Designing a nanobody against a TfoX N-terminal domain-containing protein

The target is a TfoX N-terminal domain-containing protein from the Terrabacteria group: MISASEAFEDLAAAYGEEPGVARRRMFGRDGLSRDGRFFAFLDKRGLVLKLPPATRTALVDAGDATTAEAVSPSMRKTWAIVPYADDPQRWRALTAEAFEHARP

The starting nanobody, numbered sequentially along its chain: QVQLQESGGGLVQAGGSLRLSCAASGSLISSFQVDWDRQAPGKQRELVATITVSGSTDYADSVKGRFTISRDNAKNTVYLQMNSLKPEDTAVYYCNAIDAKNLADLRLYWGQGTQVTVSS

Predicted structure:
């Protein structure tokens, strides 16, 4: 089993090859941006993703994520915290959705 | 929207000093984390210095003790004071900023870059 940090490193390495993606520390956390729009960052609670509202709502309703007000109240409506739960494939799938949502 | 413009680059002899400026317009720099990156020819971009909203600073090991990042809110500008310059500091220097007041959108803004060349 790989750790949450290792799973994020794998994501960061994969997305680092994508044009327009930058990895950047932001407010003490490692984050990924697409053309200047952050879509993912690692928090102690899990992977924080900027997801389409329908996806975010479905995840929260299913108990698979929480809204991101624990990180900041202003993130409540647009970001979700997805715990690792030893499931790097779930993180990979949801990060792909967040990456596509971050289109300019 | 914030726009960032770097200036202050140039040619300097080893051991010399330069001060780079990152002037912001369209928004107040006081609410941003601001970083300086550099990129030398054929090398990957490297984080050089960070100043947080609270004013805390951090530096790459290669520049600690020689470079100082600071913010002047009255001029809406972030500076990088570079002392004891070495030829290996030769690079294009970029400022970039992240707005702490707009976390719902959470955008990274980049400047165009300014060239620093250190001759021996």
């Amino acid at each position: 089993m790989i750790s949450a940090s290792e799973a994020f490193e794998d994501l960061a390495a994969a997305y680092g090859e994508e044009p327009g993606v930058a990895r950047r520390r932001m407010f003490g956390r490692d984050g990924l941006s697409r053309d200047g729009r952050f879509f993912a960052f690692l928090d102690k609670r899990g992977l924080v993703l900027k997801l389409p509202p329908a996806t975010r709502t479905a995840l929260v309703d299913a108990g698979d994520a929480t809204t991101a007000e624990a990180v900041s109240p202003s993130m409540r409506k647009t970001w979700a915290i997805v715990p690792y739960a030893d499931d790097p494939q779930r993180w990979r799938a949801l990060t792909a959705e967040a990456f596509e949502h971050a289109r300019p | 929207q914030v726009q960032l413009q770097e200036s202050g680059g140039g040619l300097v002899q080893a051991g010399g000093s330069l001060r780079l400026s990152c002037a912001a317009s369209g928004s107040l720099i006081s609410s941003f984390q601001v970083d300086w990156d550099r990129q030398a020819p054929g090398k990957q971009r490297e984080l050089v210095a960070t100043i947080t909203v609270s004013g805390s600073t951090d530096y790459a090991d290669s520049v600690k003790g020689r470079f100082t990042i600071s913010r002047d809110n009255a001029k809406n500008t972030v500076y990088l004071q570079m002392n004891s310059l070495k030829p290996e500091d030769t690079a294009v220097y970029y400022c970039n900023a992240i707005d702490a007041k707009n976390l719902a959108d959470l955008r990274l803004y980049w400047g165009q870059g300014t060239q620093v060349t250190v001759s021996s």

All structures here are modeled, and every effect on binding is a prediction drawn from them rather than a measurement.

The first trial makes Asp58Thr and Asn96Gln in the binder, and its predicted grip on the target is tighter than before. Position 58, in CDR2, has no steady contact either way. In CDR3, Asn96 only grazes the target's Arg24, whereas the longer Gln96 hydrogen-bonds to it and packs against it. That may explain the gain, though neither edit is tested alone. The pair becomes the reference, the best design so far, on which the next trial builds.

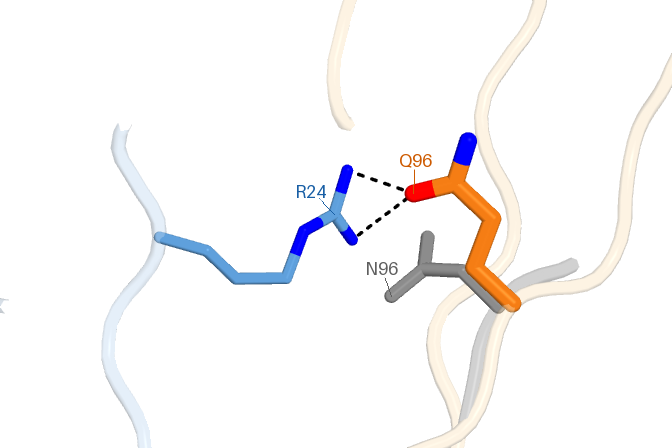
Asn96Gln beside target Arg24, with the old side chain gray, the new one orange and target residues blue. Only one of the repeated predictions is pictured each time, with dashes for its possible hydrogen bonds; a bond that most other predictions lack is treated as absent in the text.

Next, Asp35Asn and Ile98Arg are examined. Predicted binding is greatly diminished, and the model cannot place the binder with confidence. In the reference, the binder's Asp35 in CDR1 forms a salt bridge with target Arg24, while its Ile98 packs against target Arg24, Met26, Phe27 and Phe38. Removing the acid and pushing a positive charge into a largely greasy patch could each be costly.

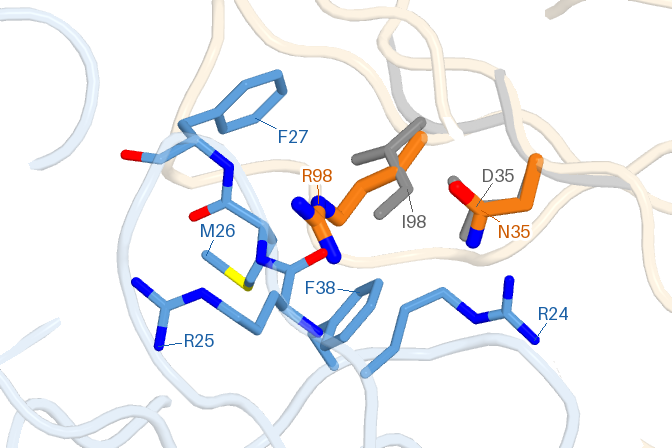
Ile98Arg and Asp35Asn, overlaid on the reference pose, with target Arg24, Met26, Phe27 and Phe38.

With Asp35Trp and Ala104Asn, the binder is predicted to rank far below the reference, again without a reliable pose. Tryptophan cannot replace the salt bridge to target Arg24. Ala104, in CDR3, hydrogen-bonds through its backbone to target Thr78 and Trp79, and a larger side chain might disturb that close approach.

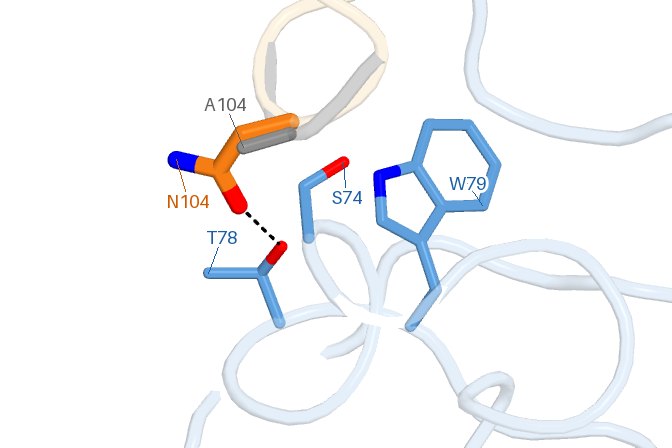
Ala104Asn with target Ser74, Thr78 and Trp79.

Adding Phe32Leu is expected to make binding tighter. Neither side chain at this CDR1 position steadily touches the target, so the contacts do not explain the gain. The edit joins the reference.

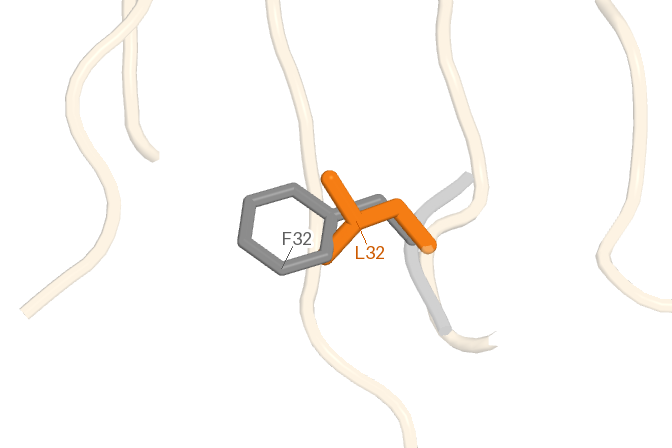
Phe32Leu, with no target residue close enough to draw.

The affinity of the Asp99Leu and Leu106Ile variant is estimated to be far lower than the reference's, and its placement is uncertain. Both positions lie in CDR3. Asp99 only brushes target Phe27, but Leu106 nestles among target Met26, Phe38, Phe41 and Trp79 and shares a backbone hydrogen bond with Phe38. This trial cannot divide the cost between them.

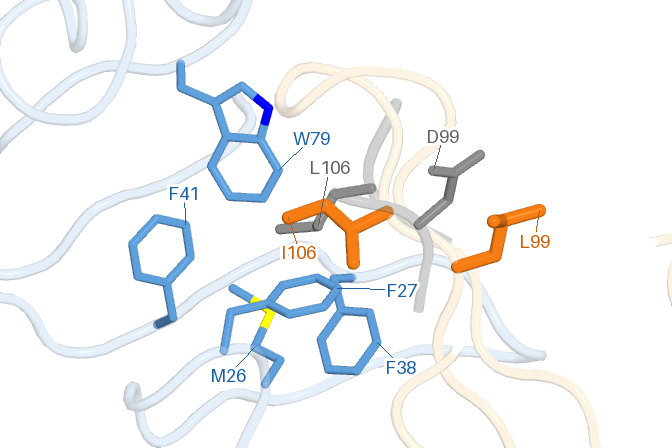
Leu106Ile and Asp99Leu with target Met26, Phe27, Phe38, Phe41 and Trp79.

After Ile98Val and Arg107Lys, modeled binding deteriorates sharply and no dependable pose emerges. Both edits look conservative, but valine has one carbon fewer to offer target Met26, Phe27 and Phe38. The binder's Arg107, in CDR3, lies against target Arg37, and lysine would preserve that pairing of like charges.

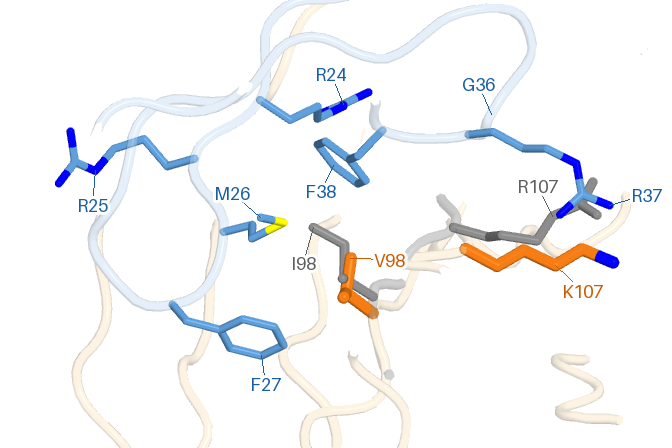
Ile98Val and Arg107Lys with target Met26, Phe27, Arg37 and Phe38.

The Ala100Leu and Leu103Val variant has a much looser predicted grip, with no convincing pose. In the reference's CDR3, Ala100 rests on target Phe27, and Leu103 spans target Phe27 and Met75 while its backbone hydrogen-bonds to Trp79. Leucine may crowd the first site, or valine may fall short at the second.

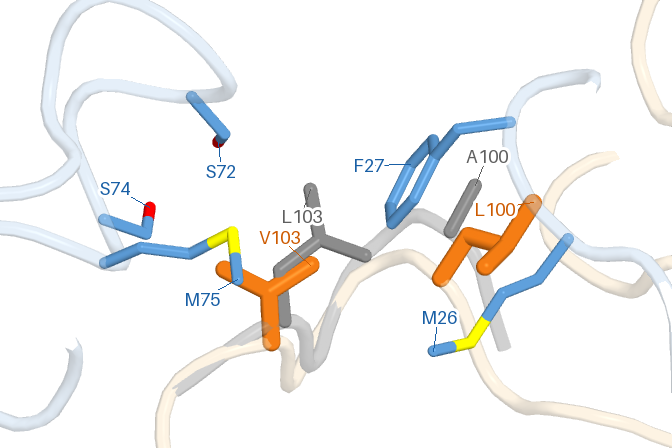
Leu103Val and Ala100Leu with target Met26, Phe27 and Met75.

Here Leu106Ile is examined alone, and predicted binding is diminished. Isoleucine keeps the other contacts of leucine but loses target Trp79. The binder's Gln33 and Ile98 also let go of target Phe27, and its Arg45 comes near the like-charged target Arg24. Branching closer to the backbone seems to shift the fit in this setting, despite new contacts from the binder's Ala104.

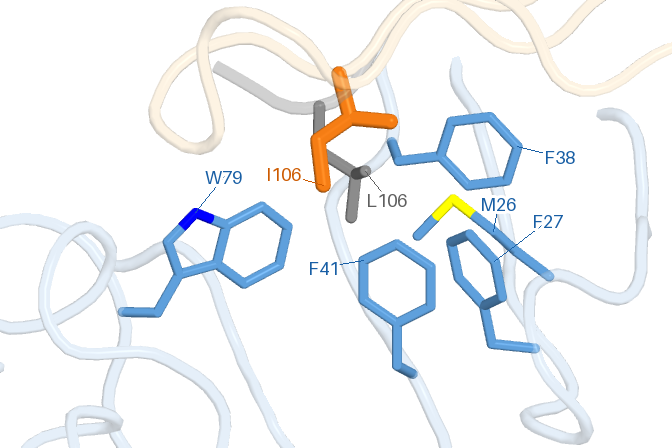
Leu106Ile with target Met26, Phe27, Phe38, Phe41 and Trp79.

With Asp99Ile and Arg107Trp, the binder is expected to rank far below the reference, and the model finds no trustworthy pose. Tryptophan removes the like charge beside target Arg37 but may be too bulky. Alternatively, the binder's Asp99 may matter more than its faint contact suggests.

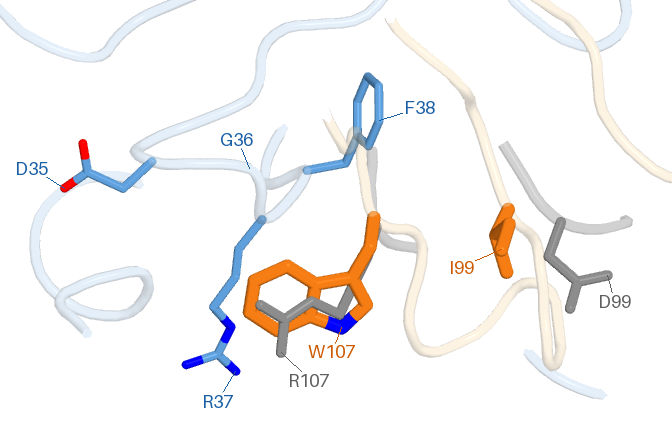
Arg107Trp and Asp99Ile with target Asp35, Gly36, Arg37 and Phe38.

Adding Ile29Val and Ala100Ser should tighten modeled binding. Position 29, in CDR1, has no steady contact, and Ser100 rests on target Phe27 as alanine did, while the binder's Trp110 loses contact with target Asp35. None of this explains the gain, but both edits enter the reference.

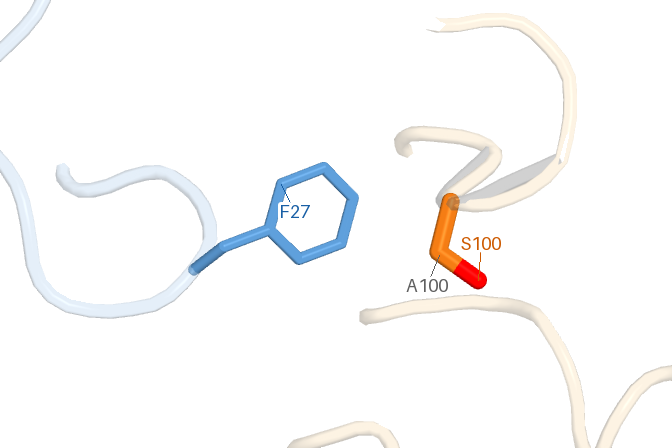
Ala100Ser with target Phe27.

For Val53Ile with Leu106Ile, affinity is estimated to be lower than the reference's. Val53, in CDR2, packs against target Phe27, and isoleucine there does not. Ile106 again misses target Trp79, and the binder's Gln33 and Ile98 again release Phe27. The resemblance to Leu106Ile alone suggests that edit is the main cause.

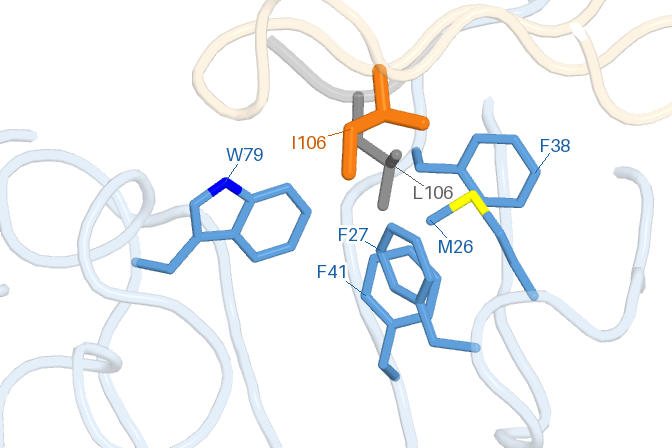
Leu106Ile with target Met26, Phe27, Phe38, Phe41 and Trp79.

After Leu28Pro, Gln96Asn, Leu106Ile and Arg107Tyr, predicted binding improves. Position 28, in CDR1, makes no steady contact, and the restored Asn96 hydrogen-bonds to target Arg24 as glutamine did. Tyr107 lies against target Gly36 and Arg37, plausibly relieving the charge repulsion. This time Ile106 keeps target Trp79 and gives up Phe41, so its fit appears to depend on the other residues present. No single edit can take the credit, and all four pass into the reference.

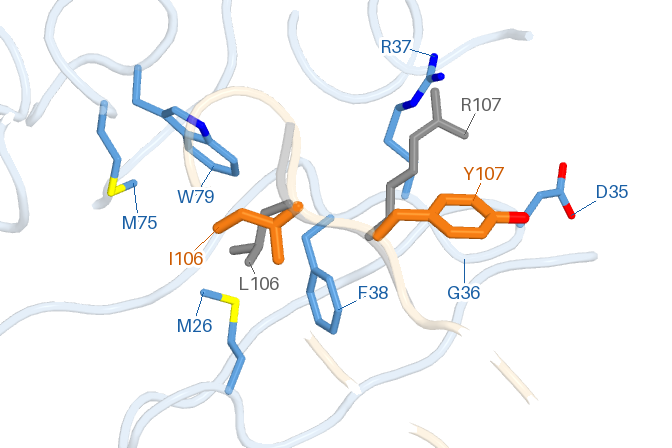
Leu106Ile and Arg107Tyr with target Met26, Gly36, Arg37, Phe38 and Trp79.

The Leu108Ser variant's computed grip is tighter than before. Serine at this CDR3 position keeps the backbone hydrogen bond to target Gly36 and trades packing against Arg24 for Phe38. Nearby, the binder's Asn96 now packs against target Arg24, and Tyr107 leaves Gly36 and hydrogen-bonds to Arg37. The smaller side chain may let its neighbors settle, and this variant becomes the reference.

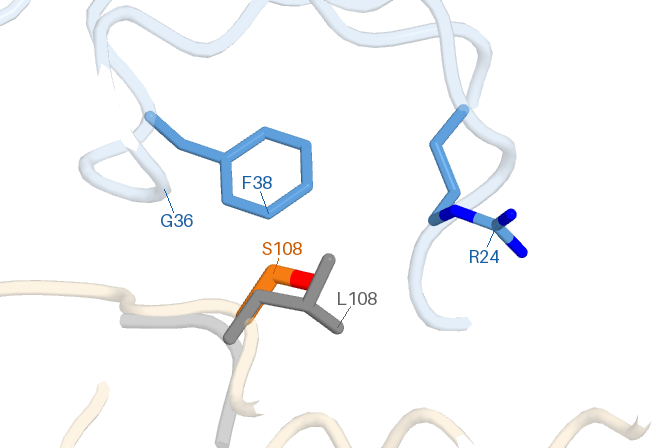
Leu108Ser with target Arg24, Gly36 and Phe38.

Val53Ile is now examined alone, and predicted binding is essentially unaffected. Isoleucine only skims target Phe27, where valine packed against it, so this contact seems peripheral. The reference keeps valine.

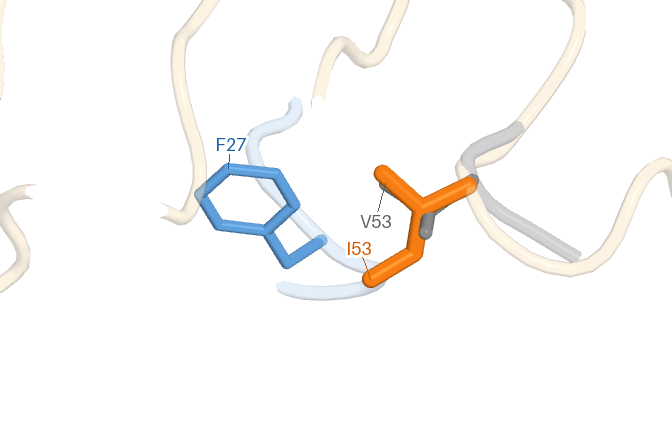
Val53Ile with target Phe27.

With Leu103Asp and Ile106Ser, the binder is predicted to rank far below the reference and has no reliable placement. Leu103 covered target Phe27 and Met75, and Ile106 covered Met26, Phe38 and Trp79. Shorter, polar side chains probably cannot fill these hydrophobic sites.

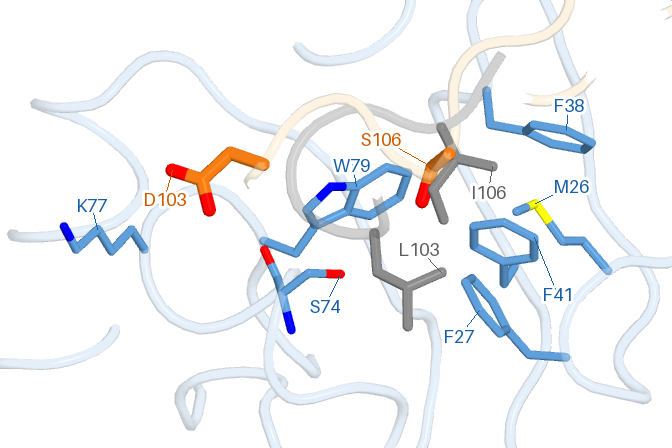
Ile106Ser and Leu103Asp with target Met26, Phe27, Phe38 and Trp79.

Adding Ala104Glu and Tyr107Arg is expected to make binding much weaker. Glu104 makes new contacts with target Lys50, Met75, Lys77 and Thr78, but loses alanine's backbone hydrogen bond to Trp79. Arg107 swaps a hydrogen bond to target Arg37 for a like charge, and the binder's Gln33 and Val53 lose Phe27. The new contacts evidently do not compensate.

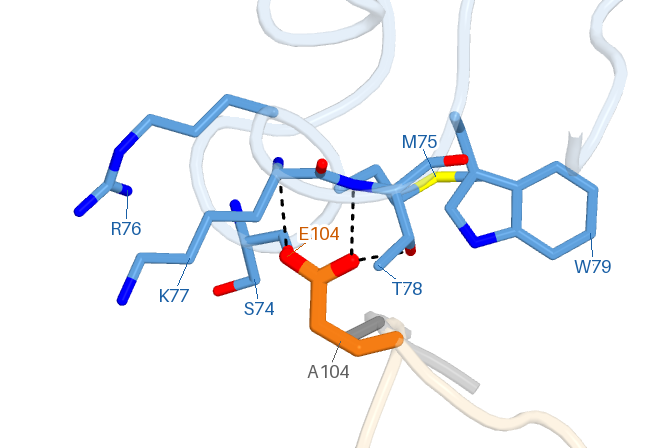
Ala104Glu with target Met75, Lys77, Thr78 and Trp79.

The Asp99Arg variant's affinity is estimated to be far lower than the reference's. Both side chains merely brush target Phe27, and elsewhere the binder's Val53 loses Phe27 while Leu103 gains a backbone hydrogen bond to target Ser74. These shifts hardly explain so large a drop. Since every variant lacking Asp99 fares badly, it may help hold CDR3 in shape.

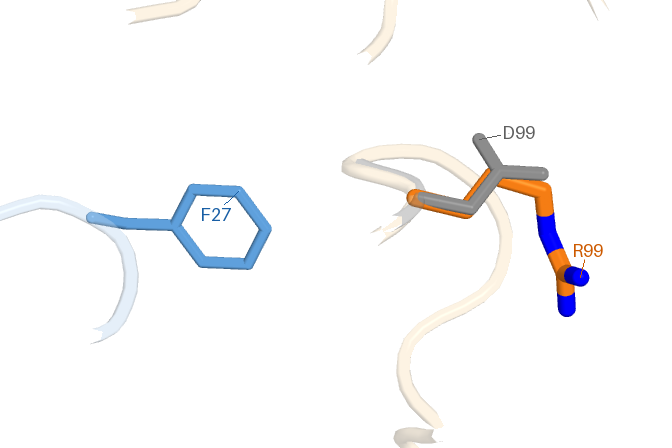
Asp99Arg with target Phe27.

After Ser100Ala and Ala104Asp, modeled binding deteriorates. Ala100 still rests on target Phe27, although Val53 leaves it. Asp104 bonds through its backbone to target Lys50 and Thr78 but, like glutamate, loses Trp79. That suggests alanine fits better, though position 104 is never edited alone.

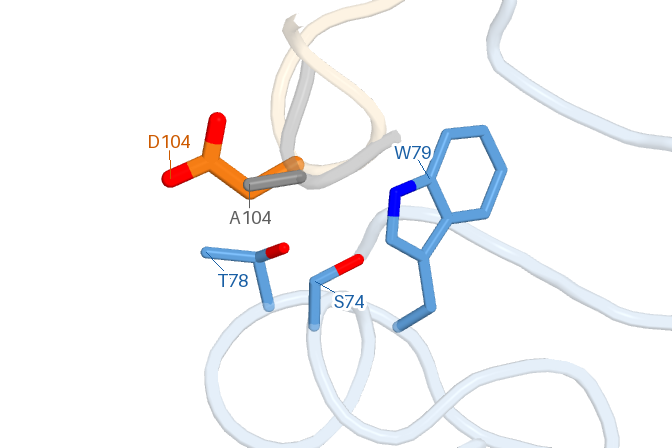
Ala104Asp with target Ser74, Thr78 and Trp79.

The best design overall is the reference reached with Leu108Ser. It carries Leu28Pro, Ile29Val, Phe32Leu, Asp58Thr, Ala100Ser, Leu106Ile, Arg107Tyr and Leu108Ser. It is predicted to bind far better than the start, with a confidently modeled interface.

Its sequence is: QVQLQESGGGLVQAGGSLRLSCAASGSPVSSLQVDWDRQAPGKQRELVATITVSGSTTYADSVKGRFTISRDNAKNTVYLQMNSLKPEDTAVYYCNAIDSKNLADIYSYWGQGTQVTVSS

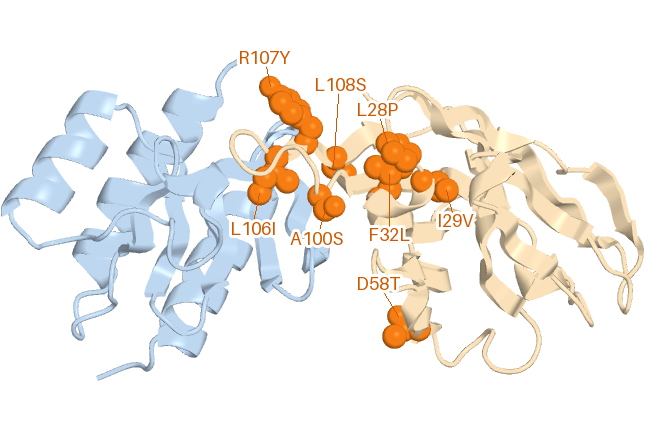
The whole final complex, with the target pale blue, the binder pale orange and side chains that differ from the start as orange spheres.

For this target, the predictions favor an interface carried mainly by CDR3. The binder's Ile98, Leu103 and Ile106 supply aliphatic side chains to cover target Met26, Phe27, Phe38, Met75 and Trp79, while its Gln33 hydrogen-bonds to the target backbone at Arg25 and Phe27. Acids meet the target's basic residues: binder Asp35 and Asp37 pair with Arg24, and Asp105 with Arg37 and Lys50. Of these acids only Asp35 is edited, and never alone.

The predictions also favor small residues at binder positions 100, 104 and 108, a neutral hydrogen-bonding tyrosine at 107, and keeping Asp99. They argue against shortening or adding polarity to the hydrophobic side chains at 98, 103 and 106, placing positive charge beside target Arg37, and gaining new contacts at the expense of the hold on target Phe27 and Trp79.